# Mutating a nanobody against a bacterial peptidase C51 domain-containing protein

Target, the peptidase C51 domain-containing protein: MLAVAGAQADAAVREQPRNSNRGPEVDAYLRRAGVHPGLAWCCAFTYWCFDEAAQQAGRINPMFKTAGCLNHWQNAQRQGARRLLARDAVADPSAVPPGAIFIMDFGGGLGHTGFVERIEGGYIHTIEGNTDASQGREGGGVYRLQRKLASINKGFIDYAGV

Starting nanobody, numbered sequentially along its chain: QVQLVESGGGLVQAGGSLRLSCAASGNTFRNNAMGWYRQTPGSQRELVATISRNSGNPAGNTNYVDSVKGRFTISGDNAKNTVYLQMSSLKPEDTAVYYCNLDLLLGPRPGEYDYWGQGTQVTVSS

Here is the predicted structure of the unmutated complex.
Amino acid sequence: MLAVAGAQADAAVREQPRNSNRGPEVDAYLRRAGVHPGLAWCCAFTYWCFDEAAQQAGRINPMFKTAGCLNHWQNAQRQGARRLLARDAVADPSAVPPGAIFIMDFGGGLGHTGFVERIEGGYIHTIEGNTDASQGREGGGVYRLQRKLASINKGFIDYAGV
Amino acid sequence: QVQLVESGGGLVQAGGSLRLSCAASGNTFRNNAMGWYRQTPGSQRELVATISRNSGNPAGNTNYVDSVKGRFTISGDNAKNTVYLQMSSLKPEDTAVYYCNLDLLLGPRPGEYDYWGQGTQVTVSS
């Protein structure tokens, strides 16, 4: 699934109009997760990538179907996924494999999610939808980013053993 | 408009102690990550210690990089909008510029609510 997510980042998938939660690719991510267009789509992007990778490999998609990142956190273990708490990842970053899904919790039912490519020196390299690394020049989309590992305040979901 | 002011750095003998302070201007929200990072010339800023809060854990969790566990303690004083790093059993390897960081965790865009102090030098002589 990282290769699928990487291809979306390389294609510079962007919201259309800028910062609208809309666009042909964005709408398709939300539709695949079973929700209407115009919603926050970071979790739907991760689901879409898992589903595309599964279809390309002729395998069953292991990911819990949801467009809600905090709902994904609450339900991932029903699919046999491993959850790793944020404090344990800071203590041992090697416990977070490539392809894990990070979860940020902003409070009030709001959050953010994306894929881990790697962790290096207290930083996490990610592929994410519904964010912006262009400082507004290109608007919301799919980006490769670097974040402080400590800013991932909820934890990680790992489907590698599923 | 958050500003971070660090203090408490200086020169200390190996085995000694220092206490760094970081005062944040303005209100911080209940969901945040504060921490200390350090940097030597030619390197990326390295995580040292954090304290993170969210709606499910308003008291916060502290976390440390392995190289400082048992020697450094991060703590906060919410009444003063201040975070501290108590450093004990200091080693020459701890010599660096120490930066305070505050991430308000208010949205998905990195850097939008992410603030850094100017840095304070810590020098540990052998």

All structures and effects on binding described here were predicted by computer, and none was measured in a laboratory.

## Design 1: G107H

G107H, in CDR3, came out behind the starting nanobody in the prediction. The glycine had only grazed target F106. Histidine packed against target Y123, Q146 and R147 and made a backbone-to-backbone hydrogen bond with Q146, but the binding pose shifted. Binder L105 traded target N153 for M104, while binder P108 lost its packing on H112 and its backbone hydrogen bond to R147. The new contacts apparently did not repay that disturbance, and the starting sequence remained the current lead.

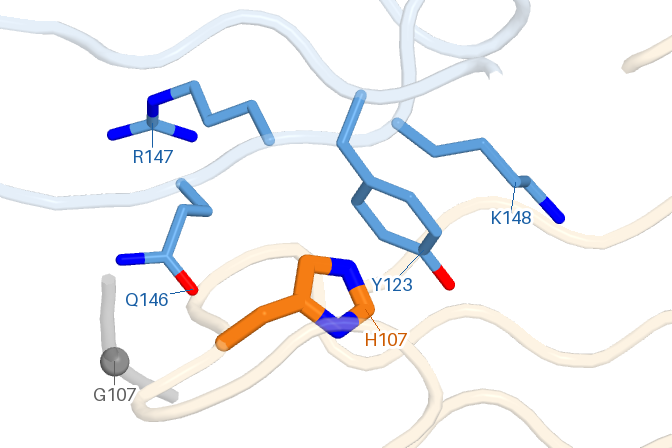
G107H near target Y123, Q146, R147 and K148, with the old binder laid onto the new pose, the old side chain gray, the new one orange and target residues blue. Throughout, dashed lines are the polar contacts of just the one model drawn; the text goes by what most predictions agree on, which may be fewer bonds.

## Design 2: P108W

P108W was predicted to impair binding severely. In the current lead, this CDR3 proline packed against target H112, and its backbone formed hydrogen bonds with T131 and R147. With tryptophan, no reliable binding pose emerged. Proline restricts backbone rotation, so it may have held the loop in the shape those bonds required. The mutation was dropped.

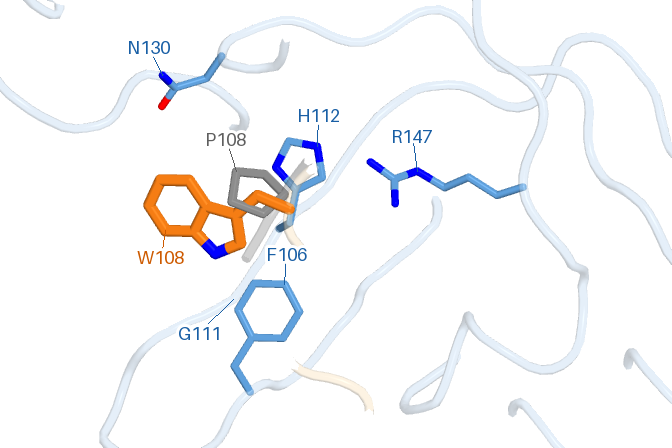
P108W beside target F106, H112, N130 and R147.

## Design 3: G107L+P108I

With G107L+P108I, predicted affinity was far lower than for the current lead, and the nanobody could not be placed with confidence. The pair replaced both the glycine bordering target F106 and the proline resting on H112. Leucine and isoleucine are hydrophobic, but they offer neither glycine's backbone freedom nor proline's ring. Either change could have distorted CDR3, and neither was kept.

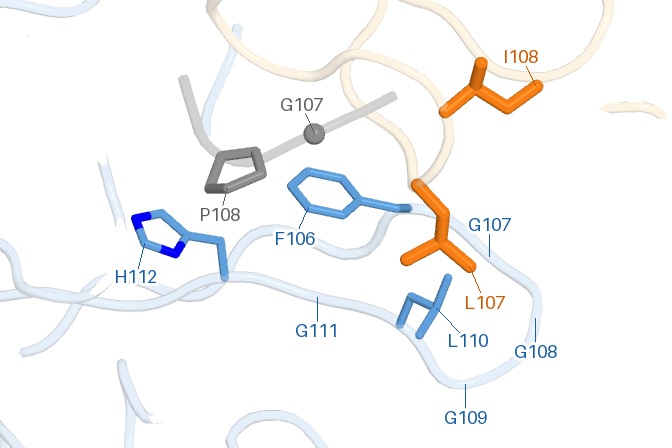
G107L+P108I on the earlier pose, along the target stretch from F106 to H112.

## Design 4: N54Q+P108E

N54Q+P108E was greatly inferior by the score and gave no dependable complex. Binder N54, in CDR2, had made no consistent contact with the target, whereas P108 had been engaged with H112, T131 and R147. Exchanging that compact ring for a flexible, charged glutamate was the likelier cause, although N54Q was not tested alone. The current lead stood.

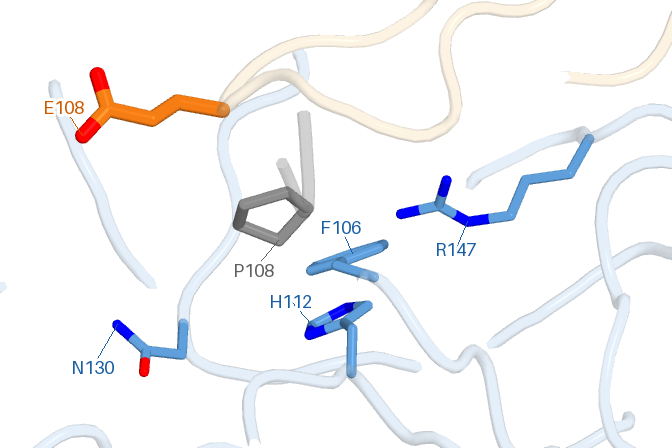
P108E on the earlier pose, near target F106, H112, N130 and R147.

## Design 5: R109T+D114N

R109T+D114N fell far behind the current lead in the prediction, with its pose left uncertain. In CDR3, R109 had hydrogen-bonded to target N19 and packed against D132, and D114 had formed a salt bridge with target K148. Threonine lacks arginine's reach and charge, while asparagine resembles aspartate in shape but is neutral. Either loss could have mattered, and both mutations were discarded.

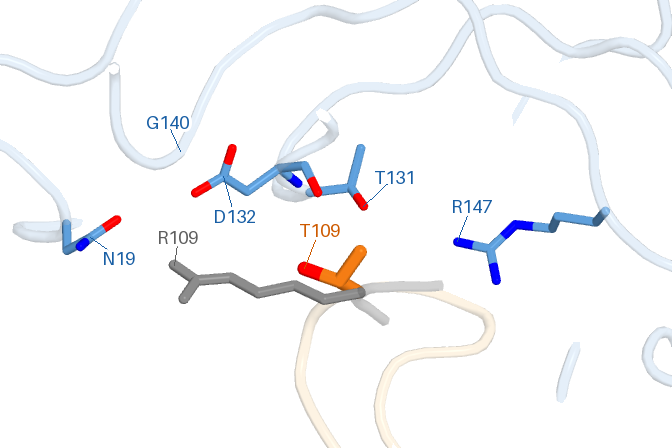
R109T on the earlier pose, among target N19, T131, D132 and R147.

## Design 6: F29I+P108M

Predicted affinity was much lower with F29I+P108M, and no trustworthy pose was found. Binder F29, in CDR1, had no stable target contact, though it may have supported its own loop. Methionine could in principle pack against target H112, but it cannot constrain the backbone as proline does. The result fitted a need for P108 without excluding an effect of F29I. The current lead was unchanged.

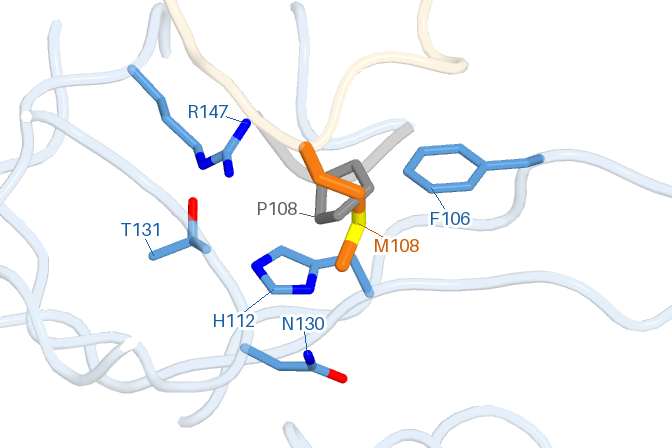
P108M next to target F106, H112, T131 and R147.

## Design 7: D103Q

D103Q was predicted to impair binding sharply and was not retained. This CDR3 aspartate had hydrogen-bonded to target S151, close to the positively charged K148. Glutamine can also form hydrogen bonds, yet the variant had no convincing pose. The loss of negative charge near the target lysine was a plausible reason, although the side chain had also grown longer.

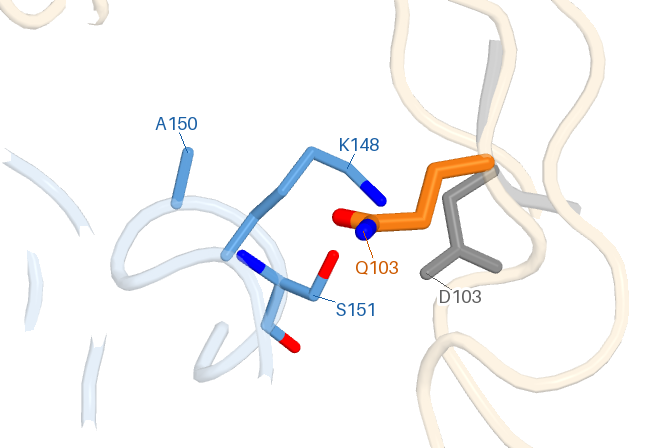
D103Q on the earlier pose, facing target K148, A150 and S151.

## Design 8: N101V

By the score, N101V was far inferior to the current lead. N101, near the start of CDR3, had packed against target K148, as had binder Y37 and W116. With valine, the binding arrangement became unclear. A branched, nonpolar side chain may have fitted poorly beside the lysine or altered the base of the loop. Asparagine stayed.

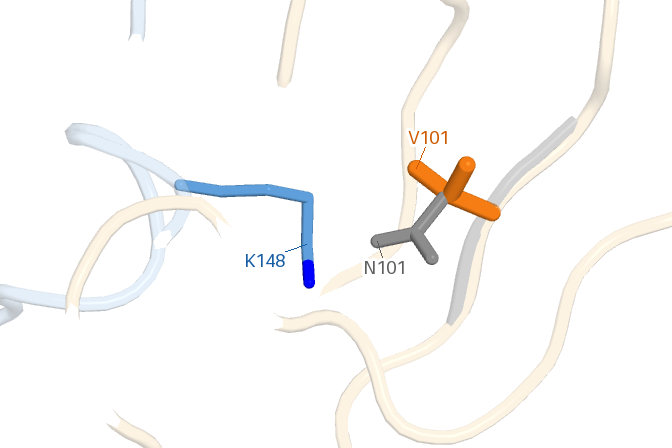
N101V on the earlier pose, beside target K148.

## Design 9: S55R+N101H

S55R+N101H came out a long way behind in the prediction, without a credible pose. Binder S55, in CDR2, had made no lasting target contact. Histidine kept position 101 polar but put a larger ring where asparagine had met target K148. Crowding there was one possible explanation, though the added arginine could also have contributed. Neither mutation was carried forward.

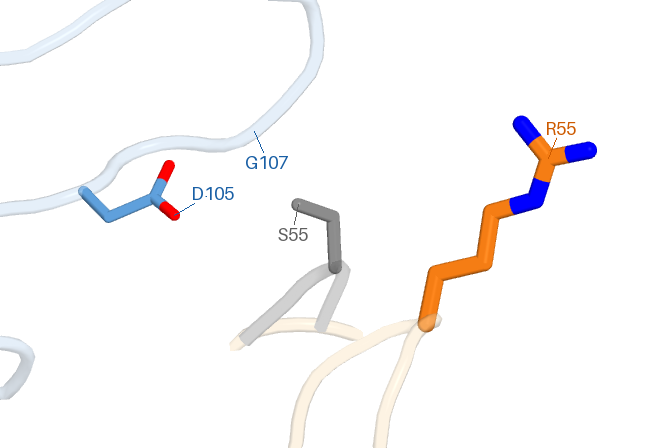
S55R on the earlier pose, near target D105 and G107.

## Design 10: N101P

N101P was predicted to impair binding heavily, and its placement on the target was unresolved. Proline removed both the side chain that had packed against target K148 and a backbone hydrogen-bond donor. Taken with the valine and histidine variants, this suggested that asparagine's particular size and polarity suited the base of CDR3. The starting sequence was still the current lead.

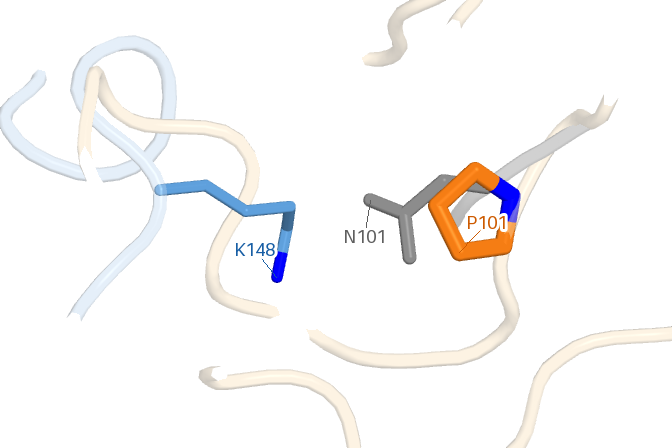
N101P on the earlier pose, next to target K148.

## Design 11: L105W

L105W was predicted to improve binding and became the current lead. Like leucine, the CDR3 tryptophan packed against target S151 and N153, where a helix gives way to a loop. Its broad ring may have covered that surface more fully. The contacts alone did not explain the gain, since the partners were the same and binder T50 lost its packing on target A150, N63 its packing on R87, and R109 its hydrogen bond to N19.

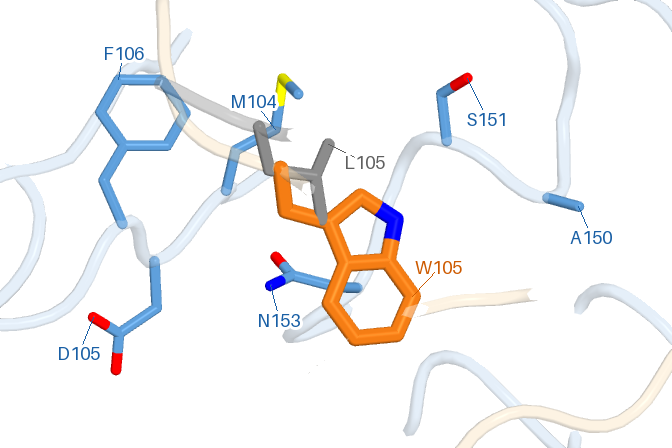
L105W among target M104, F106, A150, S151 and N153.

## Design 12: W105Y

Predicted affinity was lower with W105Y than with the current lead. Tyrosine preserved the packing on target S151 and N153 and added a hydrogen bond to the backbone of A150. Binder N31 also gained a hydrogen bond to the backbone of target D105, and R109 recovered its bond to N19. These additions did not account for the decline, which may have reflected the smaller ring. Tryptophan was retained.

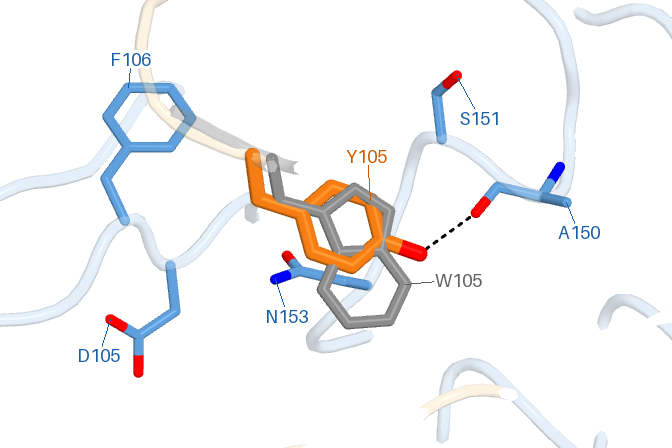
W105Y near target F106, A150, S151 and N153.

## Design 13: R109P

R109P proved markedly inferior by the score and yielded no reliable pose. The arginine had packed against target D132, an acidic loop residue suited to a positive neighbor. The mutation removed that charge and created a run of prolines from binder positions 108 to 110, which may have forced CDR3 into a different shape. The L105W variant remained the current lead.

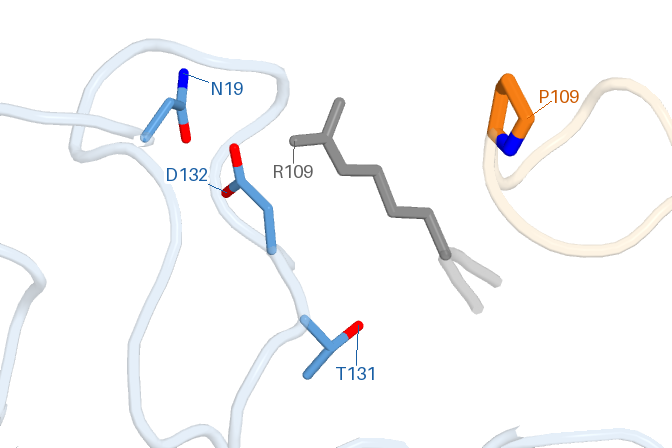
R109P on the earlier pose, near target N19, T131 and D132.

## Design 14: D103E+L106K

D103E+L106K came out ahead in the prediction and became the current lead, with W105 carried along. In the previous lead, D103 had formed a salt bridge with target K148 and had both hydrogen-bonded to and packed against S151. Glutamate preserved all of this with a longer side chain, supporting the idea that charge, more than length, had been the problem with glutamine. Binder K106, like the leucine before it, only brushed target F106.

Elsewhere, binder W105 exchanged its packing on target S151 for a hydrogen bond to that residue's backbone, and N31 gained a hydrogen bond to the backbone of target D105. The loop may have settled more favorably, but neither mutation could be credited alone.

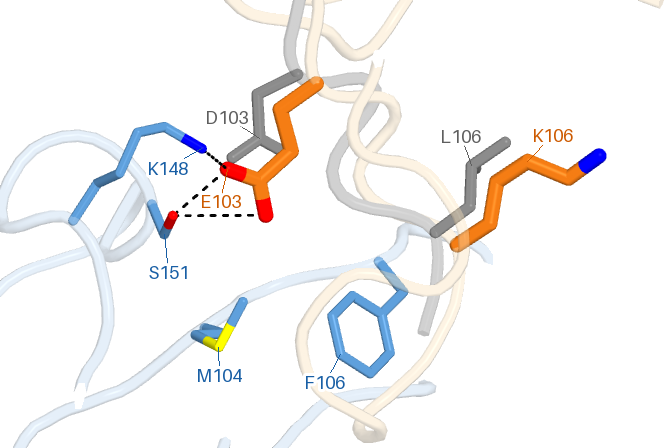
D103E+L106K with target M104, F106, K148 and S151.

## Design 15: N31S+G107I

N31S+G107I was predicted to impair binding greatly, and the complex was too uncertain to interpret. Serine may have been too short to keep the hydrogen bond from CDR1 position 31 to the backbone of target D105. Isoleucine put a branched side chain at the edge of target F106, where histidine and leucine variants had also fared poorly. The effects could not be separated, and both mutations were rejected.

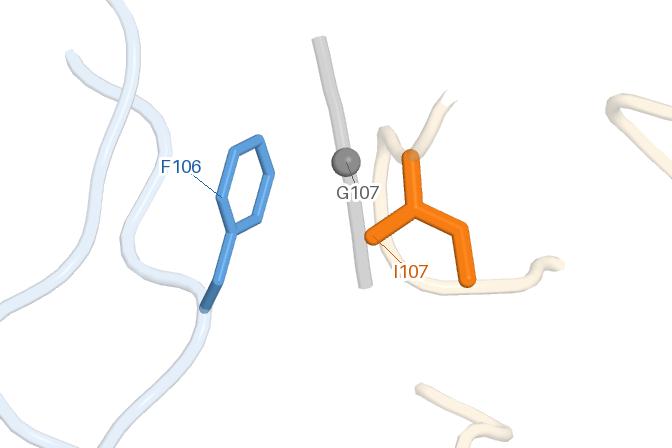
G107I on the earlier pose, beside target F106.

## Design 16: K106Q

For K106Q, predicted affinity was far lower than for the current lead. Glutamine made only glancing contact with target F106, just as lysine had. Binder W105 even gained packing on F106, and R109 regained its hydrogen bond to target N19, so the contacts did not explain the drop. Lysine may have acted through longer-range electrostatics or loop shape, and it was kept.

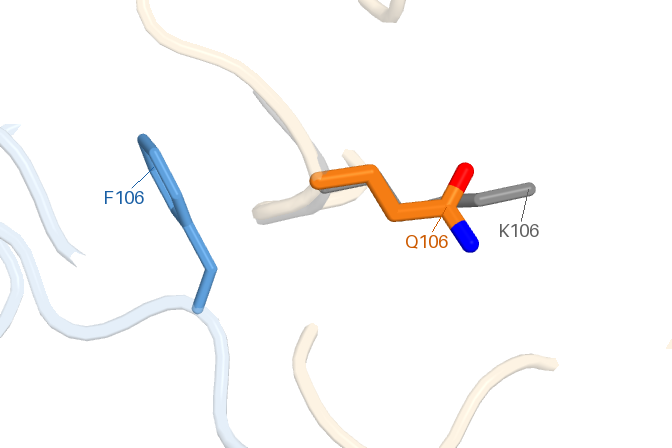
K106Q next to target F106.

## Design 17: N31H+P110M

N31H+P110M landed far behind the current lead in the prediction, with no well-defined pose. Binder N31 had hydrogen-bonded to the backbone of target D105, and P110 in CDR3 had packed against L145 and R147 on a target strand. Histidine changes the hydrogen-bonding geometry, while methionine frees a backbone that proline had restrained. Either could have been responsible, and neither was adopted.

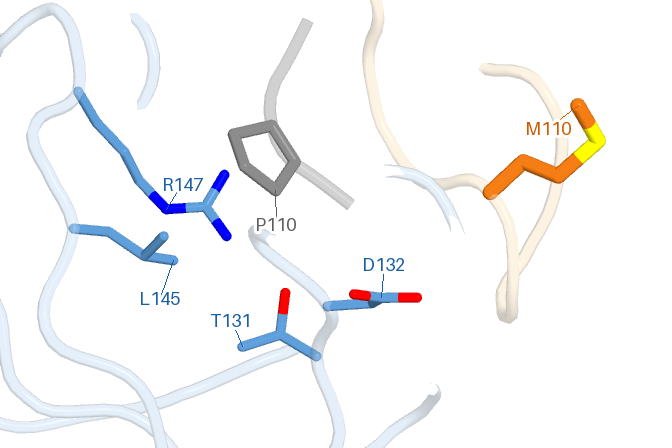
P110M on the earlier pose, near target T131, D132, L145 and R147.

## Design 18: W105H

W105H was much inferior to the current lead by the score. Histidine kept the packing on target N153 and added a hydrogen bond to it, along with packing on F106, but lost tryptophan's hydrogen bond to the S151 backbone. Binder N63 regained contact with target R87, and R109 with N19. As with tyrosine, new polar contacts apparently could not substitute for the large indole ring, so tryptophan stayed.

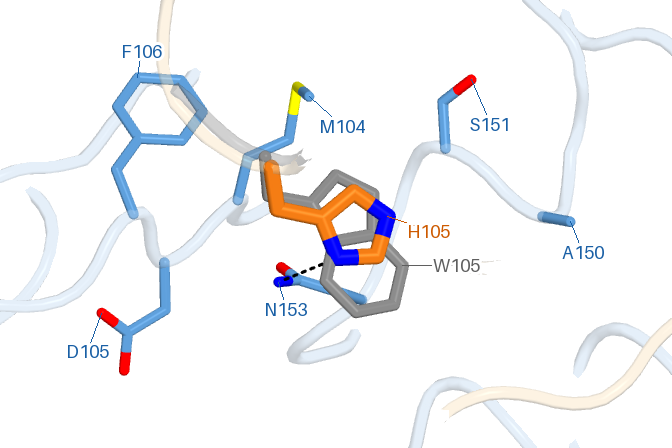
W105H among target F106, A150, S151 and N153.

## The resulting nanobody

Design 14 was the best overall, carrying D103E+L105W+L106K. Its predicted affinity was far higher than that of the starting nanobody, although confidence in the modelled interface was only moderate.

Final sequence: QVQLVESGGGLVQAGGSLRLSCAASGNTFRNNAMGWYRQTPGSQRELVATISRNSGNPAGNTNYVDSVKGRFTISGDNAKNTVYLQMSSLKPEDTAVYYCNLELWKGPRPGEYDYWGQGTQVTVSS

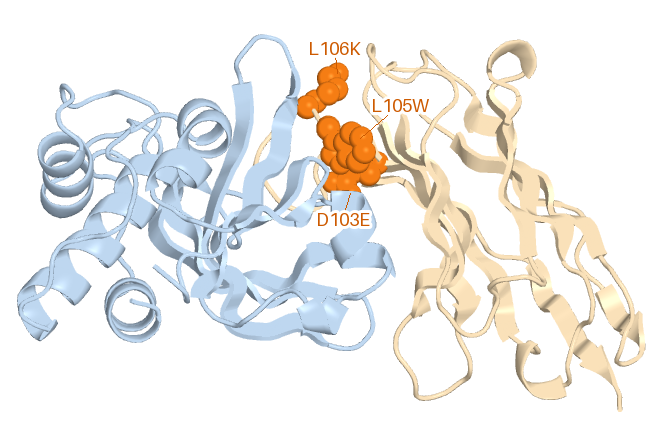
The whole final complex, with the target pale blue, the nanobody pale orange and the side chains that differ from the start as orange spheres.

## What the predictions favored at this target

Target K148 was a focal point, forming salt bridges with binder E103 and D114 and packing against Y37 and W116. The predictions favored an acidic side chain at binder position 103, which also hydrogen-bonded to target S151, and asparagine at 101. At 105 they preferred tryptophan, lying against target S151 and N153, over leucine, tyrosine or histidine. At 106, lysine did much better than glutamine despite minimal contact.

Further along CDR3, the predictions favored leaving G107, P108, R109 and P110 intact. P108 met target F106, H112, T131 and R147, R109 lay against D132, and P110 covered L145 and R147. Outside CDR3, binder N31 bonded to the target D105 backbone, while framework Q44 and R45 met Y123, and N63 met R87 and V90. These framework contacts were never tested directly, and N31, P110 and D114 were changed only alongside other residues.

The changes to avoid, according to the predictions, were adding bulk at 107, replacing N101, P108 or R109, and neutralizing position 103. Extra hydrogen bonds were a poor guide, as several variants gained them and still fell behind. The favored binder combined a preserved CDR3 shape with acidic groups around target K148 and a large aromatic ring beside S151 and N153.